The target is a ferredoxin from Saccharopolyspora, a member of a family of small iron-sulfur electron carriers.

Target sequence: MRVTIDVQKCVGAGQCVFAAGDVFDQDDADGTVRLLAGGHDAAVSAGHEEAVLEAARLCPSGAVTVTT

The site combines a helix bearing an exposed phenylalanine, part of a second helix, and nearby strands and loops rich in aspartate. The binder is an antibody Fv.

Starting sequences: VH: QVQLQESGPGLVKPSETLSLTCTVSGGSSSINKYPLGWIRQPPGKGLEWIGSIKRGRRTFYNPSLKSRVTISVDTSKNQFSLKMNSMTAADTAVYYCARGARVRRGGRRVTLLDLFAYWGQGTLVTVSS VL: QSALTQPPSVSGAPGQRVAISCTGSSANIGGGGFVHWYQQLPRTAPKLLIYGNTYRASGVPDRFSGSQSGTSASLVITGLQPEDEADYFCQSLDIISLANVFGTGTKVTVL

Modelled complex:
């Protein structure tokens, strides 16, 4: 499983960061989503897959997408 | 520690514009780091969200009020404001300002757009002829 | 747009348990946003009680607890005290409309 973020789509709602705080972080300056692993695309460890899928469903702007 | 205070007129005539200001004090960070919101409560009734602004940038409004509401921020004064046009008797309510906070989840700090951790004491606005 | 549904009132004697339901839709509870709870004492501003379905705000006694299941949430008060007599509101973000939605409010009466 891989996760991709699009910072330009993010409205800063914080939903996905609250849902999956072991994978995502929130930028201090603008509130937009970041990957803890860095960059805009990362592999998702097996222990975090369910939380990441939930975060993608909860994101109101579609800023978080998941691929298999 | 963080304190919010609403200020503005307590009486507004029908069809006129309400203008309220919220002053935020007692915090160490600028208000532009937090969601800022306006909520109202008609006497004896429930809470109604009016709108929110995050970081002095994007606004989100209650769809039923959107056409007549504007929220703005003055970060240099640690203030944010509500304008509501075309007031009617149905708009008589206590108006609250509120600010978000960073909360912890799993060792991370998160600002939720919809969380209002600090509230002003409220100001009654009466719309009367 | 739509308020979250809460019972208008609940009551209990001191020391008893009361529960307040908050019912929404998949756009705002469960499949939608997290549920927050506010306490409003008579003639005061609302105060944050529970955030993120289950987390107590700073200074909130552990006799207050929150939970969420399906499209509903619940606030439970155990060991009911006279100072718990207040109005209680749930709130969530509707992820379709991006609107904050409050519950209809529940008055807790301590007998």
């Amino acid at each position: 499983m891989r996760v991709t973020i699009d910072v330009q789509k993010c409205v800063g709602a914080g939903q996905c960061v609250f849902a999956a705080g072991d994978v995502f972080d929130q930028d201090d300056a603008d509130g937009t989503v970041r990957l803890l692993a860095g960059g805009h695309d990362a592999a998702v460890s097996a222990g975090h897959e369910e939380a990441v899928l939930e975060a993608a469903r909860l994101c109101p702007s579609g800023a978080v997408t998941v691929t298999t | 520690q963080v304190q919010l205070q609403e200020s503005g007129p307590g009486l507004v005539k029908p069809s006129e514009t309400l203008s309220l200001t919220c002053t935020v004090s007692g915090g160490s960070s600028s208000i532009n780091k937090y969601p800022l919101g306006w909520i109202r409560q008609p006497p004896g009734k429930g809470l109604e969200w009016i709108g929110s602004i995050k970081r002095g940038r994007r606004t989100f409004y209650n769809p039923s009020l959107k056409s007549r509401v504007t929220i703005s921020v003055d970060t240099s004064k640690n203030q944010f404001s509500l304008k509501m046009n075309s007031m009617t008797a149905a708009d008589t309510a206590v108006y609250y300002c509120a600010r978000g906070a960073r909360v912890r989840r799993g060792g991370r700090r998160v600002t939720l757009l919809d969380l209002f951790a600090y509230w002003g004491q409220g100001t009654l606005v009466t719309v009367s002829s | 747009q739509s308020a979250l549904t809460q019972p208008p009132s609940v009551s209990g004697a001191p020391g008893q348990r009361v529960a307040i339901s908050c019912t929404g839709s998949s756009a705002n509870i469960g499949g939608g946003g997290f549920v927050h709870w506010y306490q409003q004492l008579p003639r005061t501003a609302p105060k944050l009680l529970i955030y993120g379905n289950t987390y107590r705000a700073s200074g909130v006694p552990d006799r207050f607890s929150g939970s969420q299941s399906g499209t509903s949430a619940s606030l439970v008060i155990t060991g009911l005290q006279p100072e718990d007599e207040a109005d209680y509101f749930c709130q969530s973000l509707d992820i379709i409309s991006l609107a904050n939605v409050f519950g209809t409010g529940t008055k807790v009466t301590v007998l």

H: and L: mark the binder's heavy and light chains, and target residues carry no prefix. Numbering runs sequentially along each chain, not by an antibody scheme. Every structure and change in binding here comes from computation, not measurement. Each mutant is built on and compared with the template, the best design so far.

The first mutant, H:Thr111Val, alters a CDR-H3 residue whose backbone hydrogen-bonds to Gln26. In the prediction, the mutation appears neutral, and it is not kept. Valine makes the same bond, presumably because a main-chain contact has no need of the threonine hydroxyl.

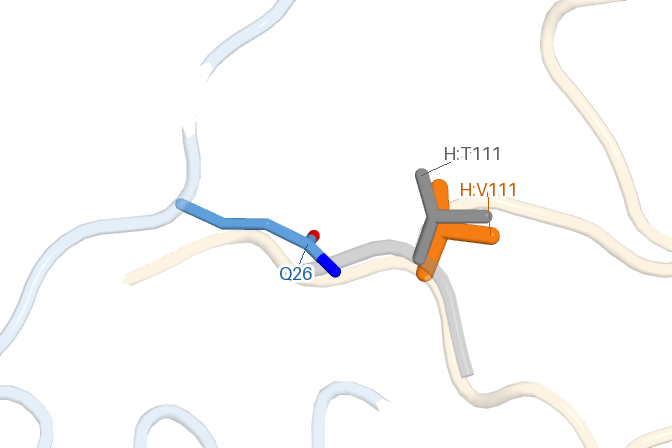
H:Thr111Val beside Gln26, with the old side chain gray, the new one orange and target residues blue. Only one of the repeated predictions is pictured each time, with dashes for its possible hydrogen bonds; some don't hold up in repeat predictions, and the text doesn't count them.

The next mutant combines H:Lys54Arg, H:Leu112Ile and L:Leu93Ala. In the template, H:Lys54 rests on Gly12, H:Leu112 on Gly14 and Phe18, and L:Leu93 on Gln15. Should these mutations be adopted, the target is expected to be held about as tightly, so the template stands. The arginine moves to Asp30 and Gly31, the isoleucine meets Gln15 and Phe18, and the alanine scarcely reaches Gln15. H:Arg57 gains contact with Val11 while H:Arg55 loses its bond to the Asp28 backbone, so gains and losses may cancel.

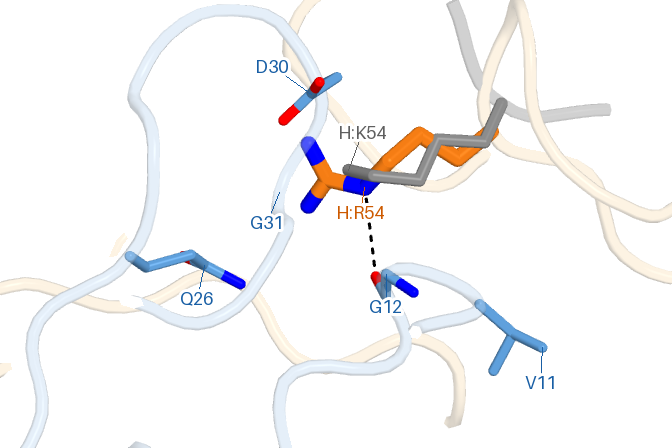
H:Lys54Arg with Gly12, Asp30 and Gly31.

H:Thr111Ser trims a methyl group from the residue bonded to Gln26. From what the model says, it likely has no real effect on binding, and threonine stays. The backbone bond survives, again suggesting that it tolerates small side-chain changes.

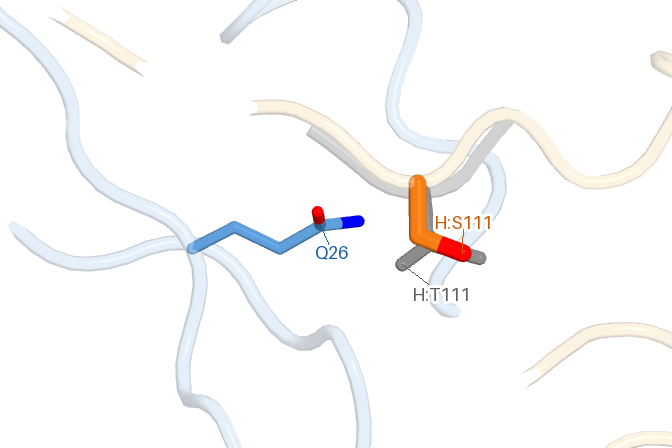
H:Thr111Ser beside Gln26.

L:Leu98Phe enlarges a CDR-L3 residue that lies against Pro60. With it, the modelled binder holds the target about as firmly, and leucine is retained. The ring reaches Ser61 as well as Pro60, but the extra contact seems to add little.

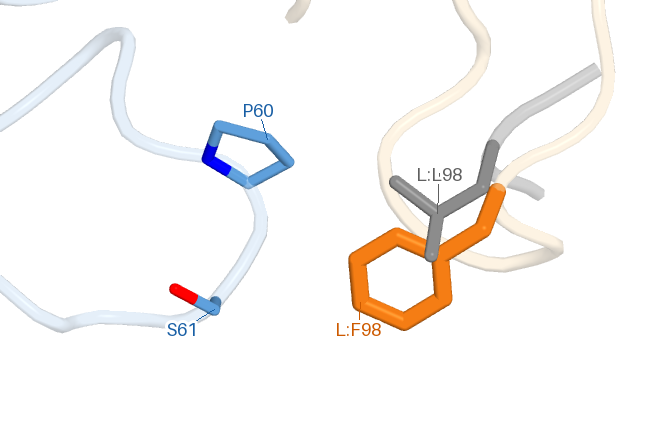
L:Leu98Phe with Pro60 and Ser61.

H:Gly106Ser, H:Arg108Thr and L:Phe34Leu come together. The glycine has no settled partner, the arginine bonds to the Gly21 backbone and touches Leu36, and the phenylalanine covers Gln15, Phe18, Ala19 and Leu58. Predicted binding is flat against the template, which is unchanged. The serine grazes Gly21 and Asp22, the threonine bonds to the backbones of Gly21 and Phe24, and the leucine retains only Gln15 and Phe18. New polar contacts may offset the lost packing.

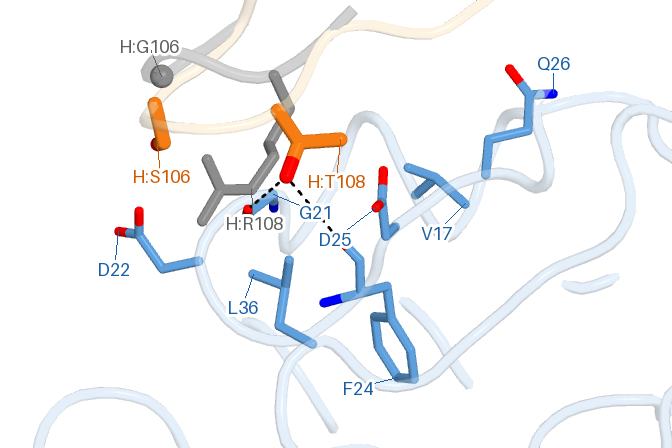
H:Arg108Thr and H:Gly106Ser near Gly21, Asp22, Phe24 and Asp25.

H:Arg102Glu, L:Phe34Ile and L:Tyr51Asn change an arginine salt-bridged to Asp28 and two aromatic residues that flank Phe18. Predicted affinity goes down, and the mutant is set aside. The model cannot place it reliably, so its contacts are unknown. Repulsion between glutamate and Asp28 and poorer cover for Phe18 are both plausible causes.

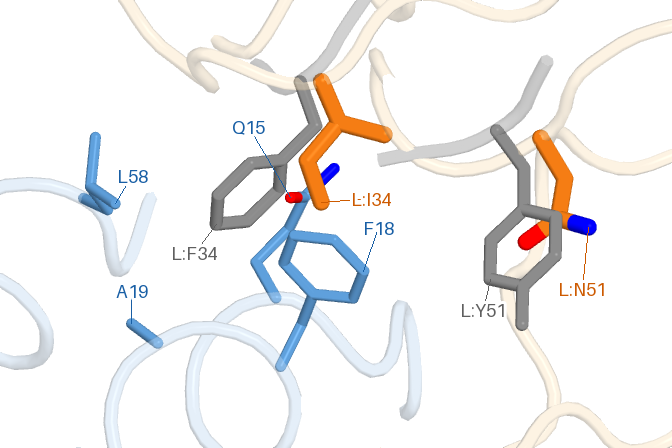
L:Phe34Ile and L:Tyr51Asn with Gln15, Phe18, Ala19 and Leu58.

H:Thr111Asn, L:Leu93Gly and L:Ile95Lys replace residues that meet Gln26, Gln15 and Pro60, respectively. By the calculation, the combination appears to compromise binding, and it is dropped. No dependable complex emerges. Exchanging two hydrophobic CDR-L3 residues for a flexible one and a charged one may cost packing, although the asparagine could also contribute.

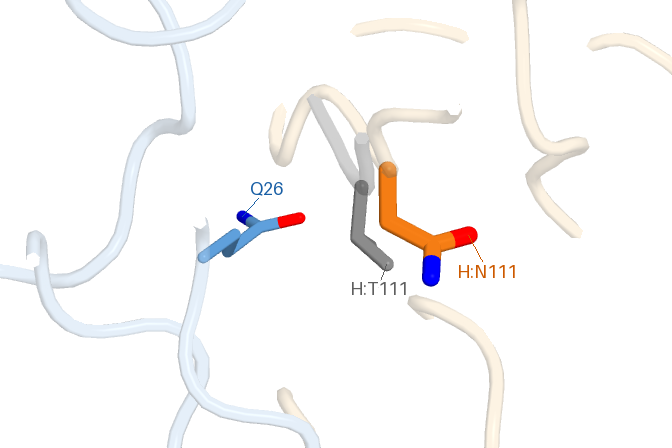
H:Thr111Asn beside Gln26.

H:Gly106Ile, H:Arg108Asn and H:Leu112Tyr all fall in CDR-H3. The glycine lacks a regular contact, the arginine lies on Gly21 and Leu36, and the leucine sits against Gly14 and Phe18. Should they be adopted, the target is predicted to be held more weakly, so the template remains. The binding geometry is uncertain. Tyrosine may be too large for a space that accepts leucine or isoleucine, but its effect is not isolated.

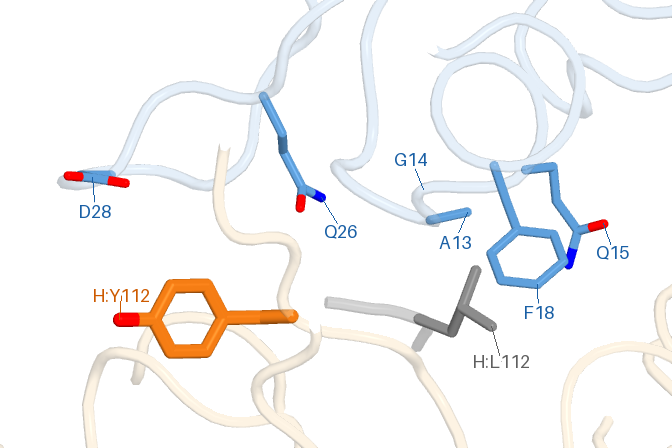
H:Leu112Tyr, overlaid on the template's pose, near Gly14, Gln15 and Phe18.

Another mutant carries H:Leu112Ser, L:Gly52Gln and L:Ile95Val. The leucine contacts Gly14 and Phe18, the glycine just brushes Phe18, and the isoleucine rests on Pro60. According to the model, the set likely diminishes binding, and it is not carried forward. Its contacts cannot be assigned with confidence. Serine may take nonpolar surface away from Phe18, while glutamine may crowd it.

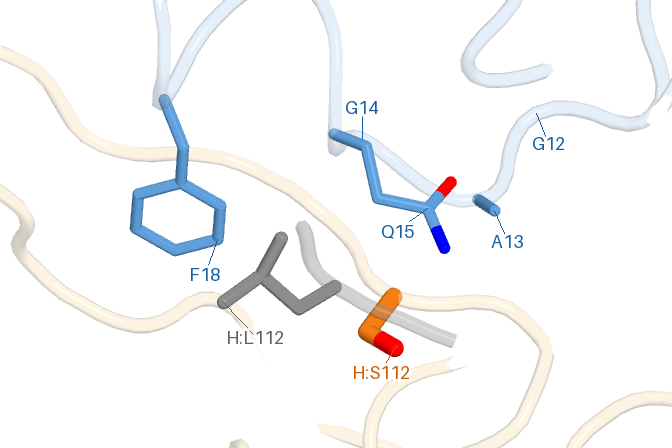
H:Leu112Ser with Ala13, Gly14 and Phe18.

Next come H:Arg109Pro, L:Phe34Tyr and L:Val35Ile. Of the old residues, only the phenylalanine steadily engages the target, at Gln15, Phe18, Ala19 and Leu58. With these mutations, the modelled binder holds the target more firmly, and this mutant becomes the template. Tyrosine preserves the ring's contacts and adds a hydrogen bond to Glu54, which also forms a salt bridge with H:Arg105. The proline only skims Val17 and Asp25, and the isoleucine has no lasting contact. The new hydroxyl is an attractive explanation, though proline may also stiffen CDR-H3, and the credit cannot be divided.

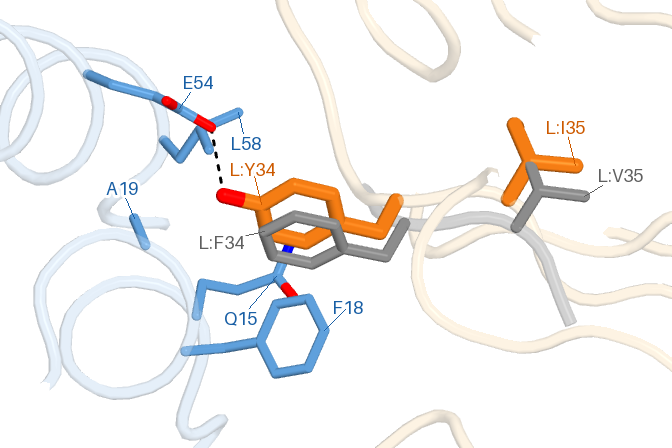
L:Phe34Tyr and L:Val35Ile with Gln15, Phe18, Glu54 and Leu58.

H:Arg55Lys, L:Gly31Ser and L:Tyr34Arg replace that tyrosine and two marginal contacts, the arginine near Ala29 and Asp30 and the glycine near Arg57 and Leu58. Computed binding is far down against the template, and none is kept. No trustworthy arrangement is found. Although arginine could in principle pair with Glu54, it probably substitutes poorly for a ring against Phe18, and the other mutations may add to the damage.

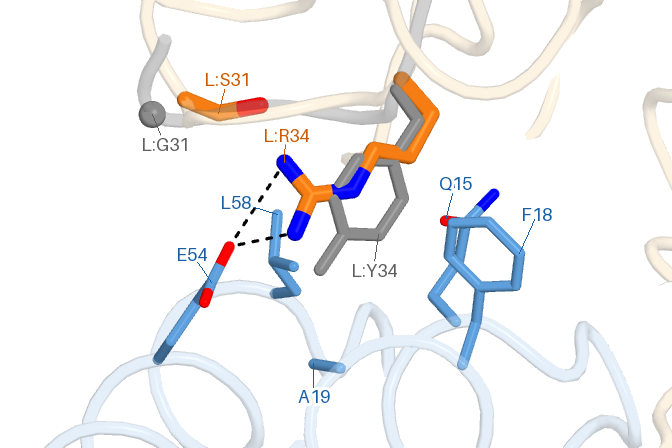
L:Tyr34Arg and L:Gly31Ser with Phe18, Glu54 and Leu58.

L:Gly32Tyr puts a large side chain on a CDR-L1 residue that lightly touches Gln15 and Leu58. Predicted affinity goes up, and the mutation joins the template. The tyrosine bonds to Arg57 through its own backbone. Elsewhere, H:Asp114 gains a hydrogen bond to Gln15, L:Leu93 settles against Gln15, and L:Ile95 meets Leu58. The benefit may therefore come from reseating the loops more than from the ring's own contacts.

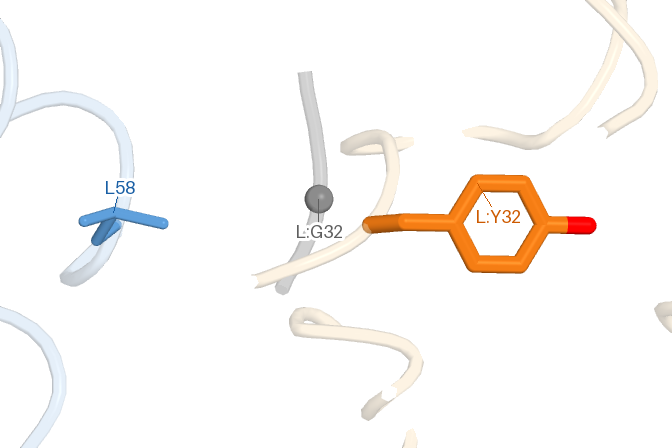
L:Gly32Tyr beside Leu58.

L:Tyr34Ile changes a residue that now hydrogen-bonds to Glu54 and, through its backbone, to Gln15, while covering Phe18, Ala19 and Leu58. In the prediction, it appears to compromise binding severely, so tyrosine stays. Isoleucine touches only Gln15, and the bonds from H:Asp114 to Gln15 and from L:Tyr32 to Arg57 also vanish. Since leucine is tolerated in place of phenylalanine in an earlier combination, the loss probably reflects tyrosine's reach and surrounding bonds, beyond aromatic character alone.

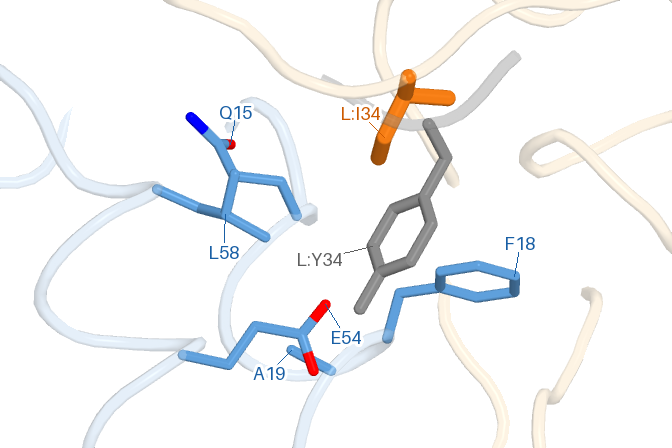
L:Tyr34Ile with Gln15, Phe18, Ala19, Glu54 and Leu58.

L:Gly52Arg alters the CDR-L2 glycine at the edge of Phe18. Should it be adopted, the target is expected to be held far more weakly, so glycine is retained. The model offers no reliable complex. A long, charged side chain probably finds no room beside Phe18, which would also fit the decline of the mutant carrying glutamine here.

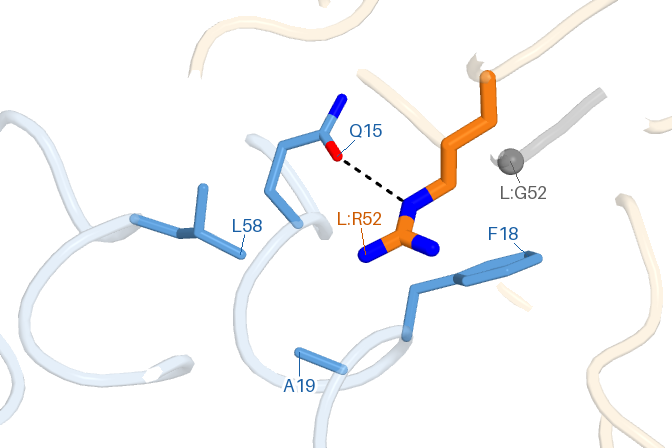
L:Gly52Arg with Gln15, Phe18, Ala19 and Leu58.

H:Lys54Asp, H:Ala101Ile and H:Thr111Val are made together. The lysine touches Gly12 and bonds to the Asp30 backbone, the alanine has no stable contact, and the threonine now bonds to Gln26 through both backbone and side chain. From what the model says, the combination likely enhances binding, and it becomes the template. The aspartate hardly reaches Gly12, the isoleucine finds no steady partner, and the valine keeps only the backbone bond. H:Arg55 and H:Arg57 gain contacts with Gly31 and Asp30, respectively, and H:Arg105 bonds to the Phe18 backbone, while H:Arg108 and L:Tyr32 lose backbone bonds. These exchanges do not clearly explain the gain. H:Thr111Val alone is neutral on the starting design, which points tentatively to the other mutations or the changed context.

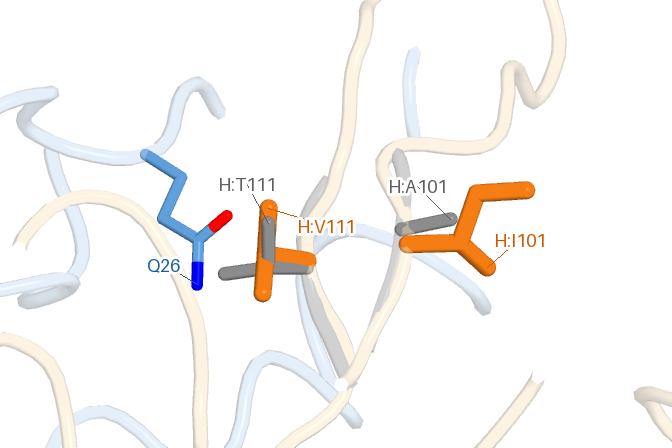
H:Thr111Val and H:Ala101Ile with Gln26.

This template is the best design overall and is predicted to bind far better than the start. It carries H:Lys54Asp, H:Ala101Ile, H:Arg109Pro, H:Thr111Val, L:Gly32Tyr, L:Phe34Tyr and L:Val35Ile.

Final sequences: VH: QVQLQESGPGLVKPSETLSLTCTVSGGSSSINKYPLGWIRQPPGKGLEWIGSIDRGRRTFYNPSLKSRVTISVDTSKNQFSLKMNSMTAADTAVYYCARGIRVRRGGRPVVLLDLFAYWGQGTLVTVSS VL: QSALTQPPSVSGAPGQRVAISCTGSSANIGGYGYIHWYQQLPRTAPKLLIYGNTYRASGVPDRFSGSQSGTSASLVITGLQPEDEADYFCQSLDIISLANVFGTGTKVTVL

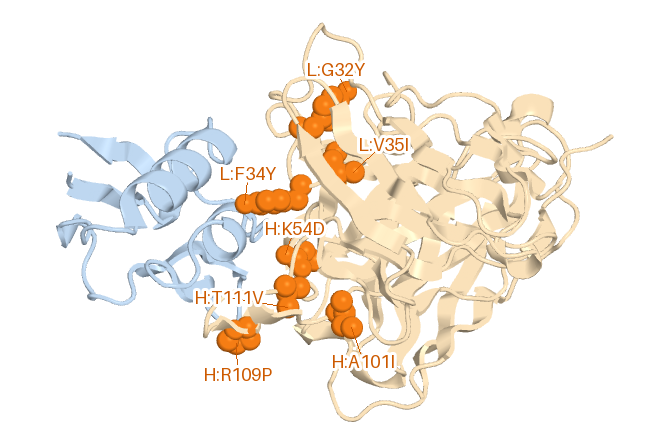
The final complex, with the target pale blue, the binder pale orange and side chains that differ from the start as orange spheres.

The predictions favor a binder that surrounds Phe18 with aliphatic side chains at H:Val103, H:Val110 and H:Leu112 and with rings at L:Tyr34, L:Tyr51 and L:Tyr55. Single mutations give the clearest support to tyrosine at L:34, tyrosine over glycine at L:32, and glycine over arginine at L:52. The bond from L:Tyr34 to Glu54 is not among the final design's main contacts, so its packing and its backbone bond to Gln15 look the more durable features.

Around this core, the modelled interface pairs Asp28 with the positive charges of H:Lys33 and H:Arg102, bonds H:Asp114 to Gln15, and lays hydrophobic L:Ile95 on Leu58 and Pro60. Backbone bonds join H:Leu113 to Ala13 and H:111 to Gln26, with threonine, serine or valine all acceptable at H:111. The predictions argue against isoleucine at L:34 and a bulky residue at L:52. Less certainly, because the evidence comes from combined mutations, they also disfavor arginine at L:34, charge reversal at H:102, serine or tyrosine at H:112, and stripping hydrophobic side chains from CDR-L3.